The target is a CopC domain-containing protein from Shimia.

Target sequence: MKFLATILSGALLTAGAAGAQEFNCTFPKQGVNSWIRGQIIVKFDPATQTASVFDSLINQEFGAPIAAKVSTNNDKRLTVRWRLRNVQTRLGFAPSIDYTLSYLKQTGQANANAIAPLVDEPTRSPFSPGQYSAGGSCAPR

Starting nanobody, numbered sequentially along the chain: DVQLQESGGGLVQAGGSLRLSCAASGSVFGGNSAGWWRQAPGKEREFVARIRSGGRTKLADSVKGRFTISIDSAENTLALQMNRLKPEDTAVYYCFAYKGTSYWGQGTQVTVSS

This is the structural model for those sequences.
Amino acid sequence: MKFLATILSGALLTAGAAGAQEFNCTFPKQGVNSWIRGQIIVKFDPATQTASVFDSLINQEFGAPIAAKVSTNNDKRLTVRWRLRNVQTRLGFAPSIDYTLSYLKQTGQANANAIAPLVDEPTRSPFSPGQYSAGGSCAPR
Amino acid sequence: DVQLQESGGGLVQAGGSLRLSCAASGSVFGGNSAGWWRQAPGKEREFVARIRSGGRTKLADSVKGRFTISIDSAENTLALQMNRLKPEDTAVYYCFAYKGTSYWGQGTQVTVSS
């Protein structure tokens, strides 16, 4: 009298088949030492509504992908955010740097922003706060 | 399928020491990195320490000078030596390895009483 479970099991397998999604996001104008790196891997798990990010700065700091907060996920856009602390690069030192990456699902266009208000970057104007942006694209992997 | 198993957690008085160990069922500590994360009740999971296969380490600022991370390649284990423990170190500690994909342990409770 409970054989409806077979149909539900099939539906659960279909939901599990949608699984984690992985995007290769590239920002071609970014240099190898830029605060926004030229390649950022974004992984999104629709079952848990969670995301992770990985780039060469995250590799420097953690050696592995880290969790990112999903601030927007709808039919048109995925936006993820993460923070790094006490980051040293050849450009300088950031006690804190907040990242936002937004990906437009239909076009593949992406924008990345970083805010590092106390960055010590000797070649940067003292009247130009640590705000960085990059345009690029994401593609499924 | 590689599994990670933590041990060595428990209750300790402030100022004390604990040594956490993580055994792997397969070869994962030779990958990109291995490490420890922790989660206190009501807080997000936070980074504690990582070690690369070449031996280079990085520790969170809150534990520098108190914690030491190491790999024993012959025993296929990862360790975290925790000295001068504080009540704010109270958390579930998770073993972590990254080799092609991420591997997580089930966690071990560390409780530091004042």

All structures and outcomes here are computed predictions, and none has been tested experimentally.

The first candidate was S33N, in the binder's CDR1. S33 lay against target G63 and hydrogen-bonded to its backbone. In silico, S33N sharply lowered affinity for the target. The variant could not be placed reliably. Glycine lets a partner come very close to the main chain, so there may have been too little room for asparagine.

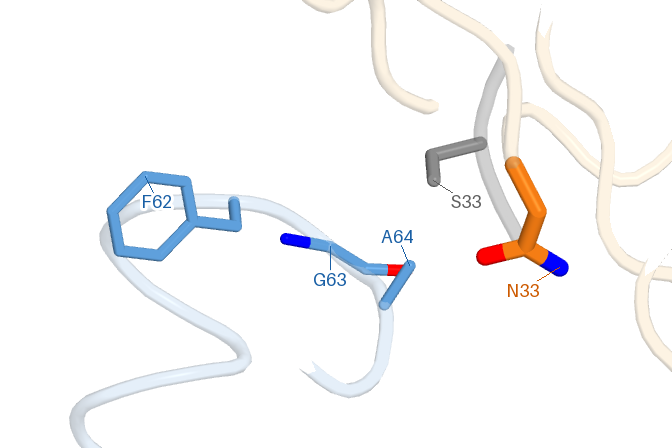
S33N overlaid on the starting pose near target F62, G63 and A64, with the old side chain gray, the new one orange and target residues blue. Only one of the repeated predictions is pictured each time, with dashes for its possible hydrogen bonds; the text follows the consensus of the predictions, so the two can differ.

F96Y added a hydroxyl to a CDR3 ring that rested on target A64. The variant was predicted to be less able to bind than the current lead, still the starting design. Y96 kept the A64 contact and gained a hydrogen bond to the backbone of target F62. Burying a hydroxyl means stripping away its water, which may have cost more than the bond repaid.

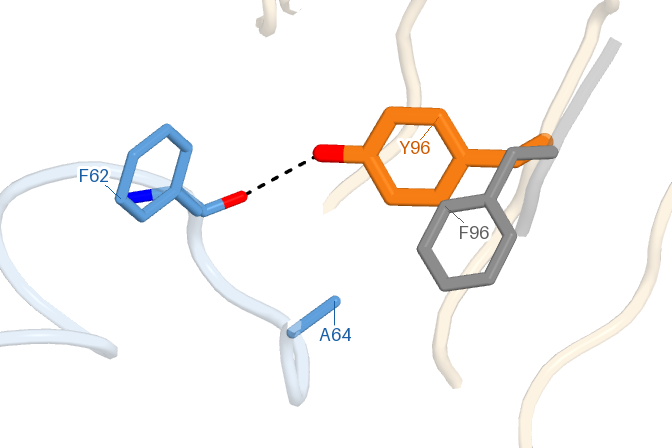
F96Y beside target F62 and A64.

N32G removed a CDR1 side chain from a residue that hydrogen-bonded to target N59 and the backbone of G63. The computed binding verdict was strongly unfavorable. No dependable binding arrangement emerged. Glycine offers no side-chain hydrogen bonds and makes a loop more flexible, and either could have contributed.

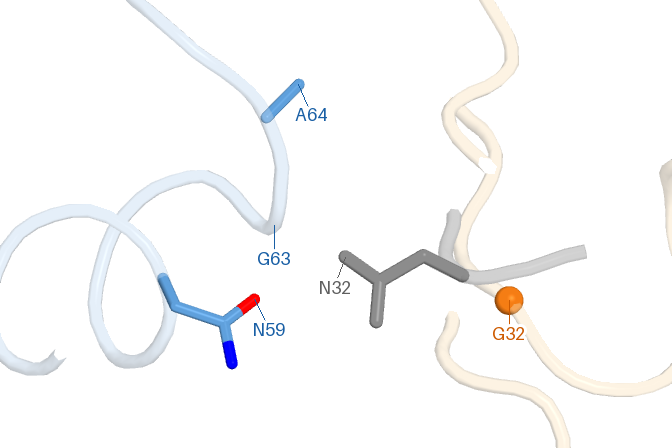
N32G with target N59, G63 and A64.

R50A shortened a CDR2 arginine that hydrogen-bonded to the backbone of target Q60 and leaned on F62. With this substitution, predicted binding went down steeply. The position of the binder became uncertain. A lone methyl group probably left too little side chain to cover the F62 ring.

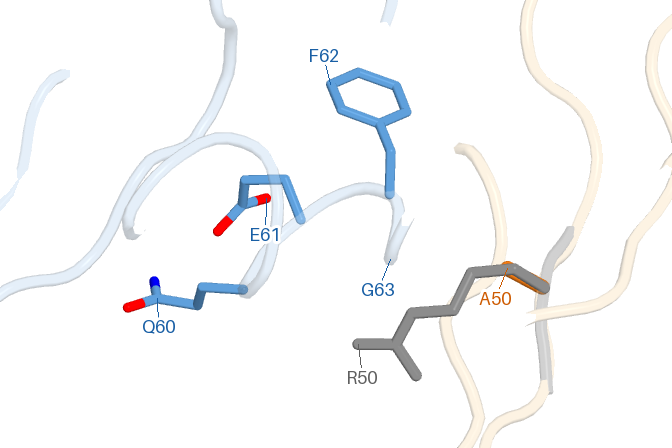
R50A superimposed on the starting pose, with target Q60, E61, F62 and G63.

R52N changed another CDR2 arginine, which lay along target N59 and hydrogen-bonded to both its side chain and its backbone. The mutant was expected to bind far less avidly than the current lead. It gave no trustworthy complex. Asparagine can form hydrogen bonds, but it may have been too short to reach N59.

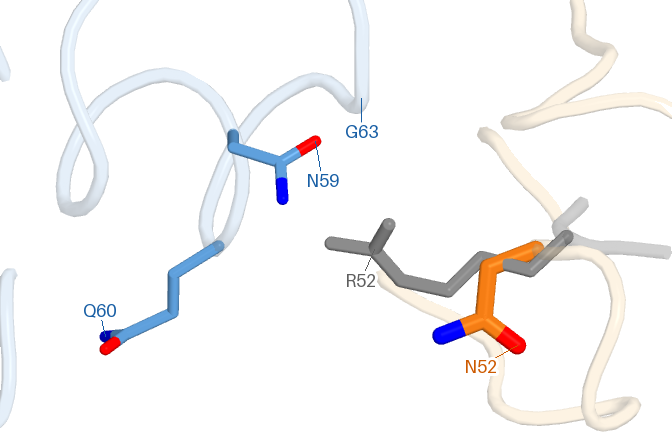
R52N near target N59, Q60 and G63.

R52T put threonine in place of the same arginine and its contacts with target N59. In silico, affinity fell drastically. Again the binder found no convincing placement. Threonine holds its hydroxyl close to the main chain, so this result also suggested a need for reach.

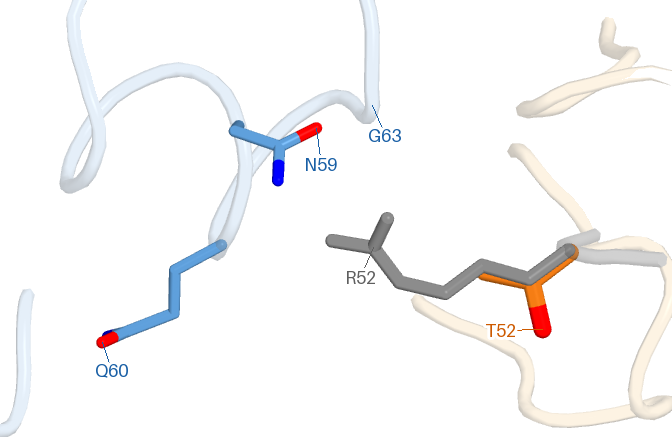
R52T with target N59, Q60 and G63.

S33R returned to the serine that sat against the backbone of target G63. The modelled variant was much less able to bind. Its contacts could not be assigned with confidence. Arginine and asparagine differ in charge but are both larger than serine, making crowding the simplest explanation for both results.

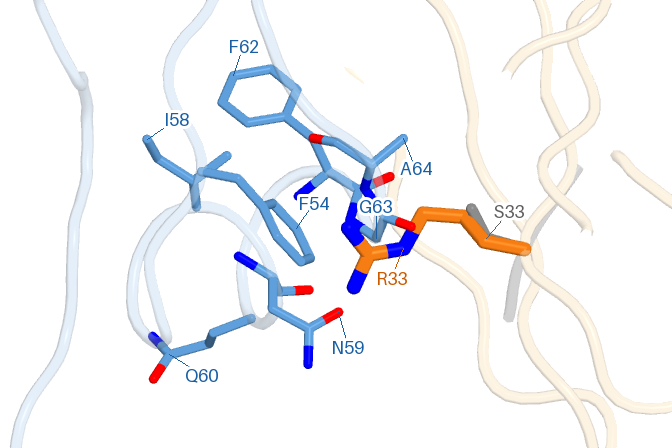
S33R overlaid on the starting pose among target F54, I58, N59, Q60, F62, G63 and A64.

F96W enlarged the binder ring that touched target A64. For this candidate, the predicted verdict on binding was heavily unfavorable. No reliable complex was obtained. Taken with the milder loss from tyrosine, this suggested a space that fitted phenylalanine and had little room to spare.

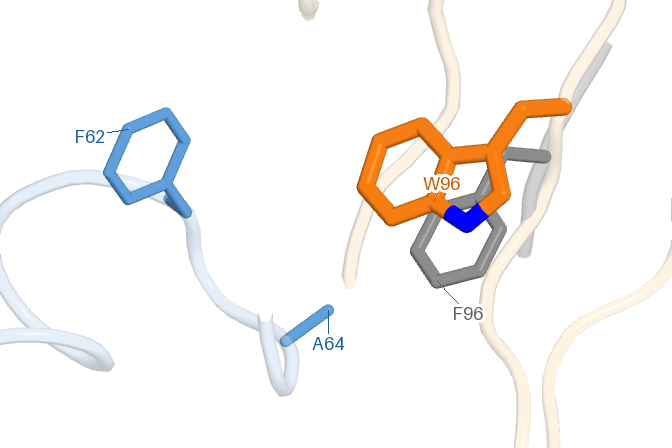
F96W next to target F62 and A64.

R50D reversed the charge of the binder residue that contacted target F62 and the Q60 backbone. Computed binding dropped a long way, and the variant had no well-defined position on the target. Aspartate is a poor partner for an aromatic face, and nearby target E61 may also have repelled it.

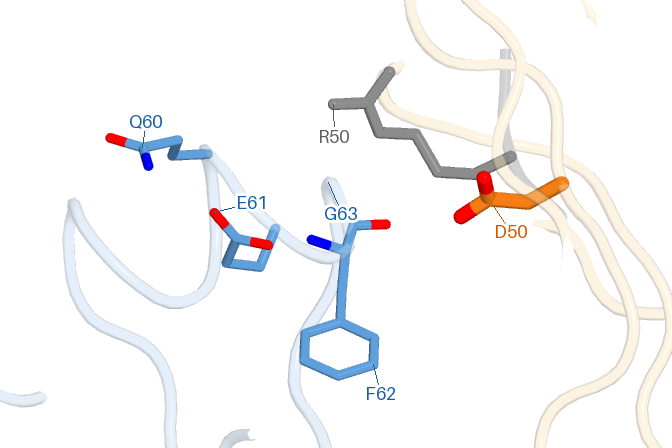
R50D with target Q60, E61, F62 and G63.

Y98H altered the CDR3 tyrosine that lay across target F54, A64 and P65. The mutant was predicted to bind much less avidly than the current lead. How it would sit on the target was unresolved. Histidine's smaller, more polar ring was probably a poor cover for these three nonpolar residues.

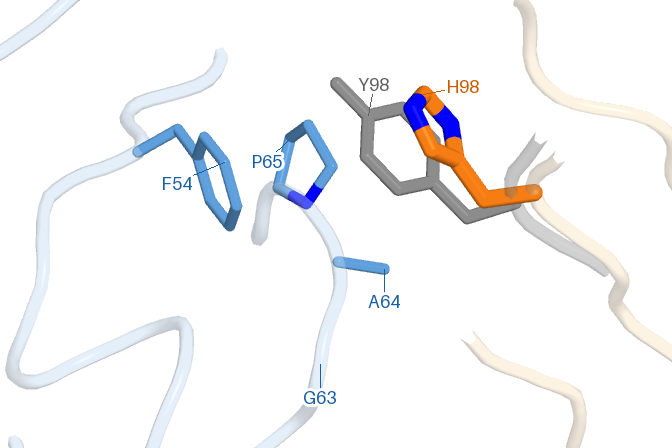
Y98H superimposed on the starting pose by target F54, G63, A64 and P65.

Y98W placed a larger aromatic group where tyrosine had met the same target patch of F54, A64 and P65. In silico, this greatly reduced affinity. The complex could not be modelled with confidence. Tryptophan offers ample nonpolar surface, so its size or shape was the likelier problem.

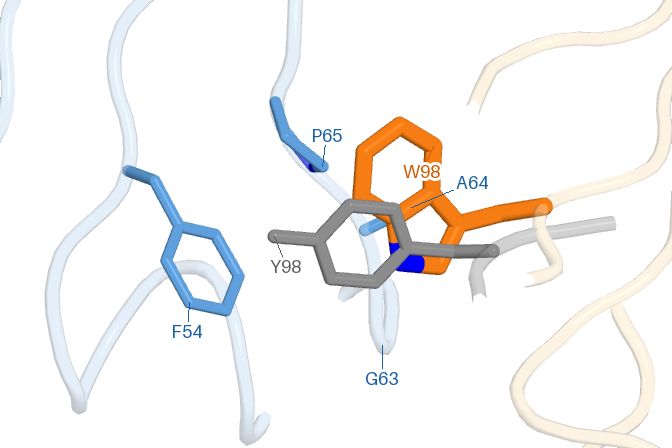
Y98W with target F54, G63, A64 and P65.

Y98I exchanged that tyrosine, with its contacts to target F54, A64 and P65, for a branched aliphatic residue. The variant was expected to be far less able to bind. It too lacked a credible placement. Hydrophobicity alone seemed insufficient where a flat ring had spanned the patch.

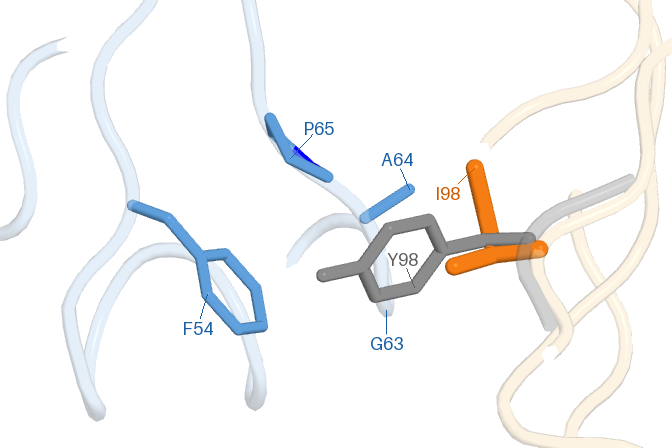
Y98I overlaid on the starting pose near target F54, G63, A64 and P65.

R52Q replaced the arginine that lay along target N59 and hydrogen-bonded to it. The predicted binding verdict was about neutral, and the starting design remained the current lead. Q52 kept a hydrogen bond to N59, though not the backbone bond or the packing. Glutamine is one methylene longer than asparagine, so reach with a polar tip appeared to matter more than positive charge.

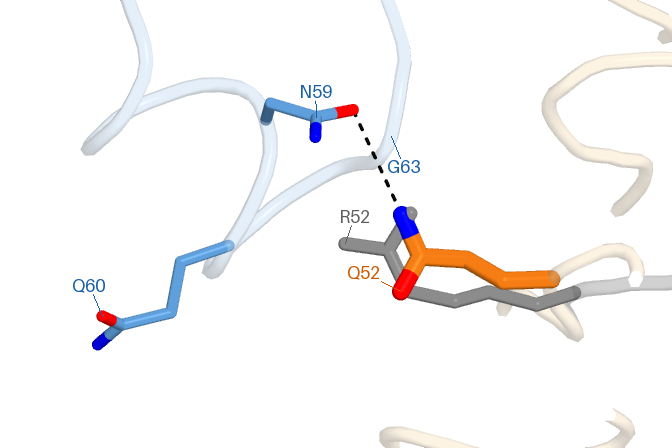
R52Q beside target N59, Q60 and G63.

S102T added a methyl group to a CDR3 serine that only grazed target P65. With this substitution, predicted binding went up, and the candidate became the current lead. T102 brushed both A64 and P65, while binder R52 lost its hydrogen bonds to target N59. The methyl may have improved the fit at the edge or steadied the loop, but such light contacts did not really explain the gain.

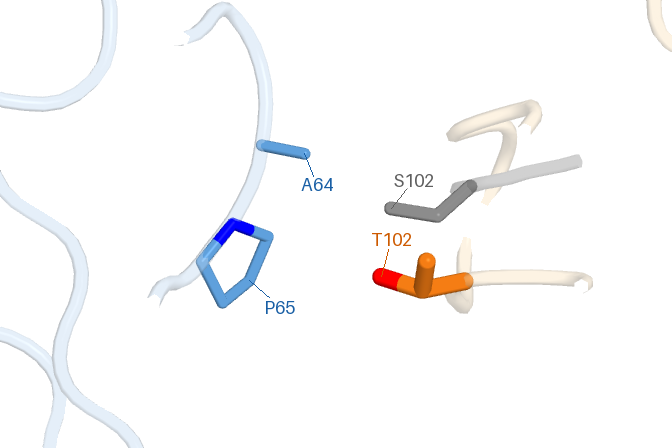
S102T with target A64 and P65.

K58R, made on the S102T lead, changed a CDR2 lysine that lay against target E61 and formed a salt bridge with it. The mutant was expected to bind less avidly than the current lead and was not kept. R58 preserved both interactions, and binder R52 regained its hydrogen bond to the target N59 backbone. The contacts therefore gave no reason for the decline.

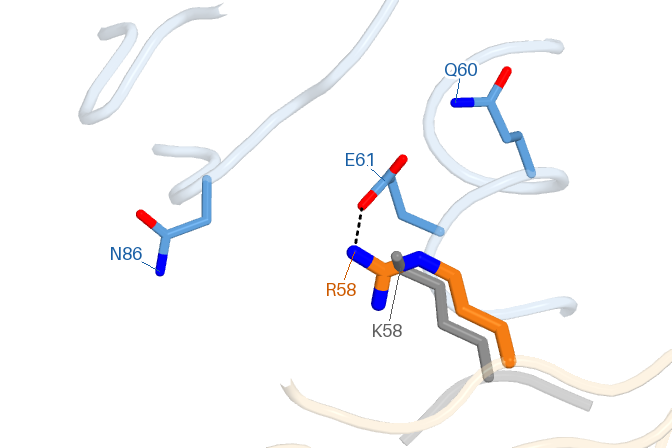
K58R near target Q60, E61 and N86.

R50V, also on the S102T lead, replaced the arginine that touched target F62 and hydrogen-bonded to the Q60 backbone. In silico, it raised affinity, and R50V/S102T became the current lead. V50 gave up the hydrogen bond but stayed against F62. Valine plausibly supplied the nonpolar bulk that alanine and aspartate lacked, without the cost of partly burying a charge. Those two had been tried without S102T, however, so the comparison was imperfect.

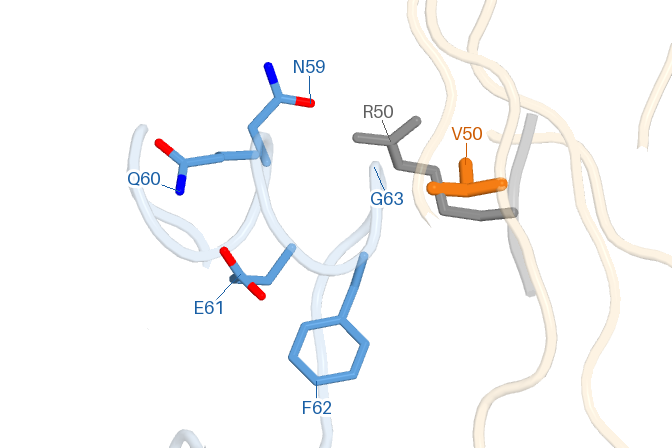
R50V with target N59, Q60, E61, F62 and G63.

Y98L was made on R50V/S102T, where the tyrosine still covered target F54, A64 and P65. The variant was predicted to be much less able to bind, and no dependable arrangement was found for it. Like isoleucine, leucine probably could not reproduce the broad, flat contact of the ring.

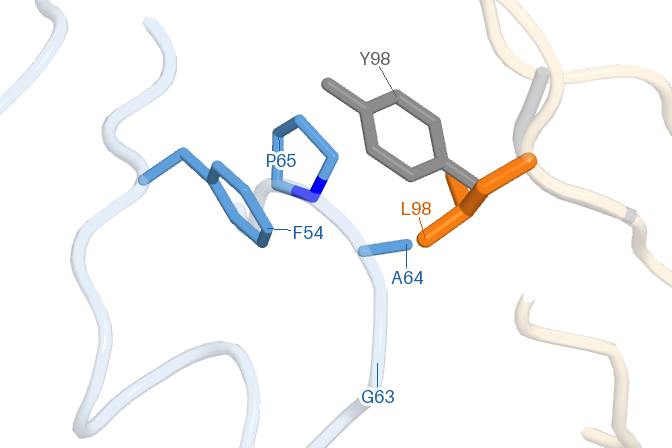
Y98L superimposed on the current lead's pose by target F54, G63, A64 and P65.

Y98W was then tried on R50V/S102T, again replacing the tyrosine over target F54, A64 and P65. The computed binding verdict was strongly unfavorable. This time a complex formed, but with the binder shifted, and W98 touched A64 and P65 while missing F54. Binder W37 moved from target F62 to I66 and A67, and binder S33 gained a hydrogen bond to the F62 backbone. The larger ring seemed to fit only by displacing the binder, and the new contacts did not appear to compensate.

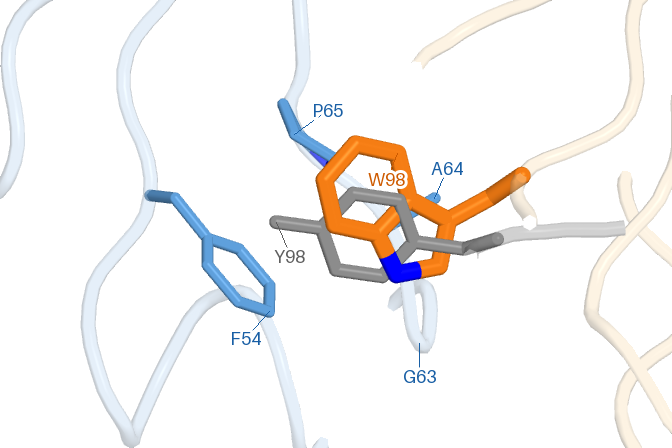
Y98W in the R50V/S102T background, with target F54, G63, A64 and P65.

The best design overall was R50V/S102T. It was predicted to bind far better than the starting nanobody, although its modelled interface was only moderately confident.

Final sequence: DVQLQESGGGLVQAGGSLRLSCAASGSVFGGNSAGWWRQAPGKEREFVAVIRSGGRTKLADSVKGRFTISIDSAENTLALQMNRLKPEDTAVYYCFAYKGTTYWGQGTQVTVSS

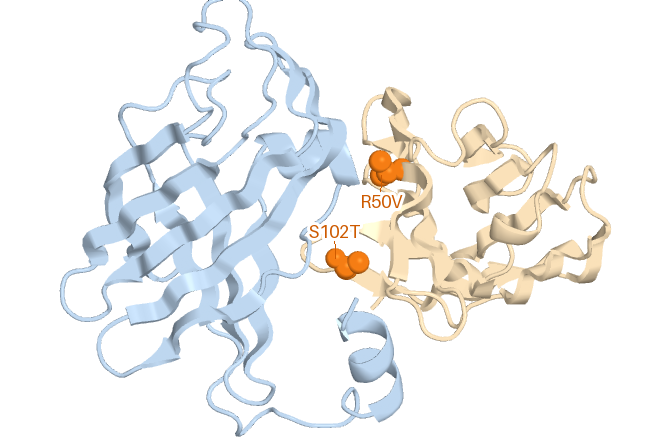
The whole final complex, with the target pale blue, the binder pale orange and the side chains that differ from the start as orange spheres.

On this target, the predictions favored a close fit around the short helix from N59 to F62 and the loop after it. Target F62 was best covered by nonpolar groups: binder V50, with the framework aromatics W37 and F47, which were never varied. Target G63 called for a small hydrogen-bonding partner, binder S33. Over target F54, A64 and P65, the preferred binder residues were Y98 across the whole patch and F96 on A64, with T102 at the edge.

Among the polar contacts, the predictions favored binder K58 opposite target E61 and a long polar side chain at binder position 52, arginine or glutamine, near target N59. Binder D61 hydrogen-bonded to target N86 but was not tested. Binder N32 seemed worth keeping given the glycine result, although its starting hydrogen bonds were not seen in the final interface.

The binder changes that the predictions disfavored were larger residues at 33 or 96, glycine at 32, alanine or aspartate at 50, short side chains at 52, arginine at 58, and every replacement tried for Y98. Extra hydrogen bonds were no guarantee of better predicted binding, and side chains of the appropriate size and shape appeared to count for more.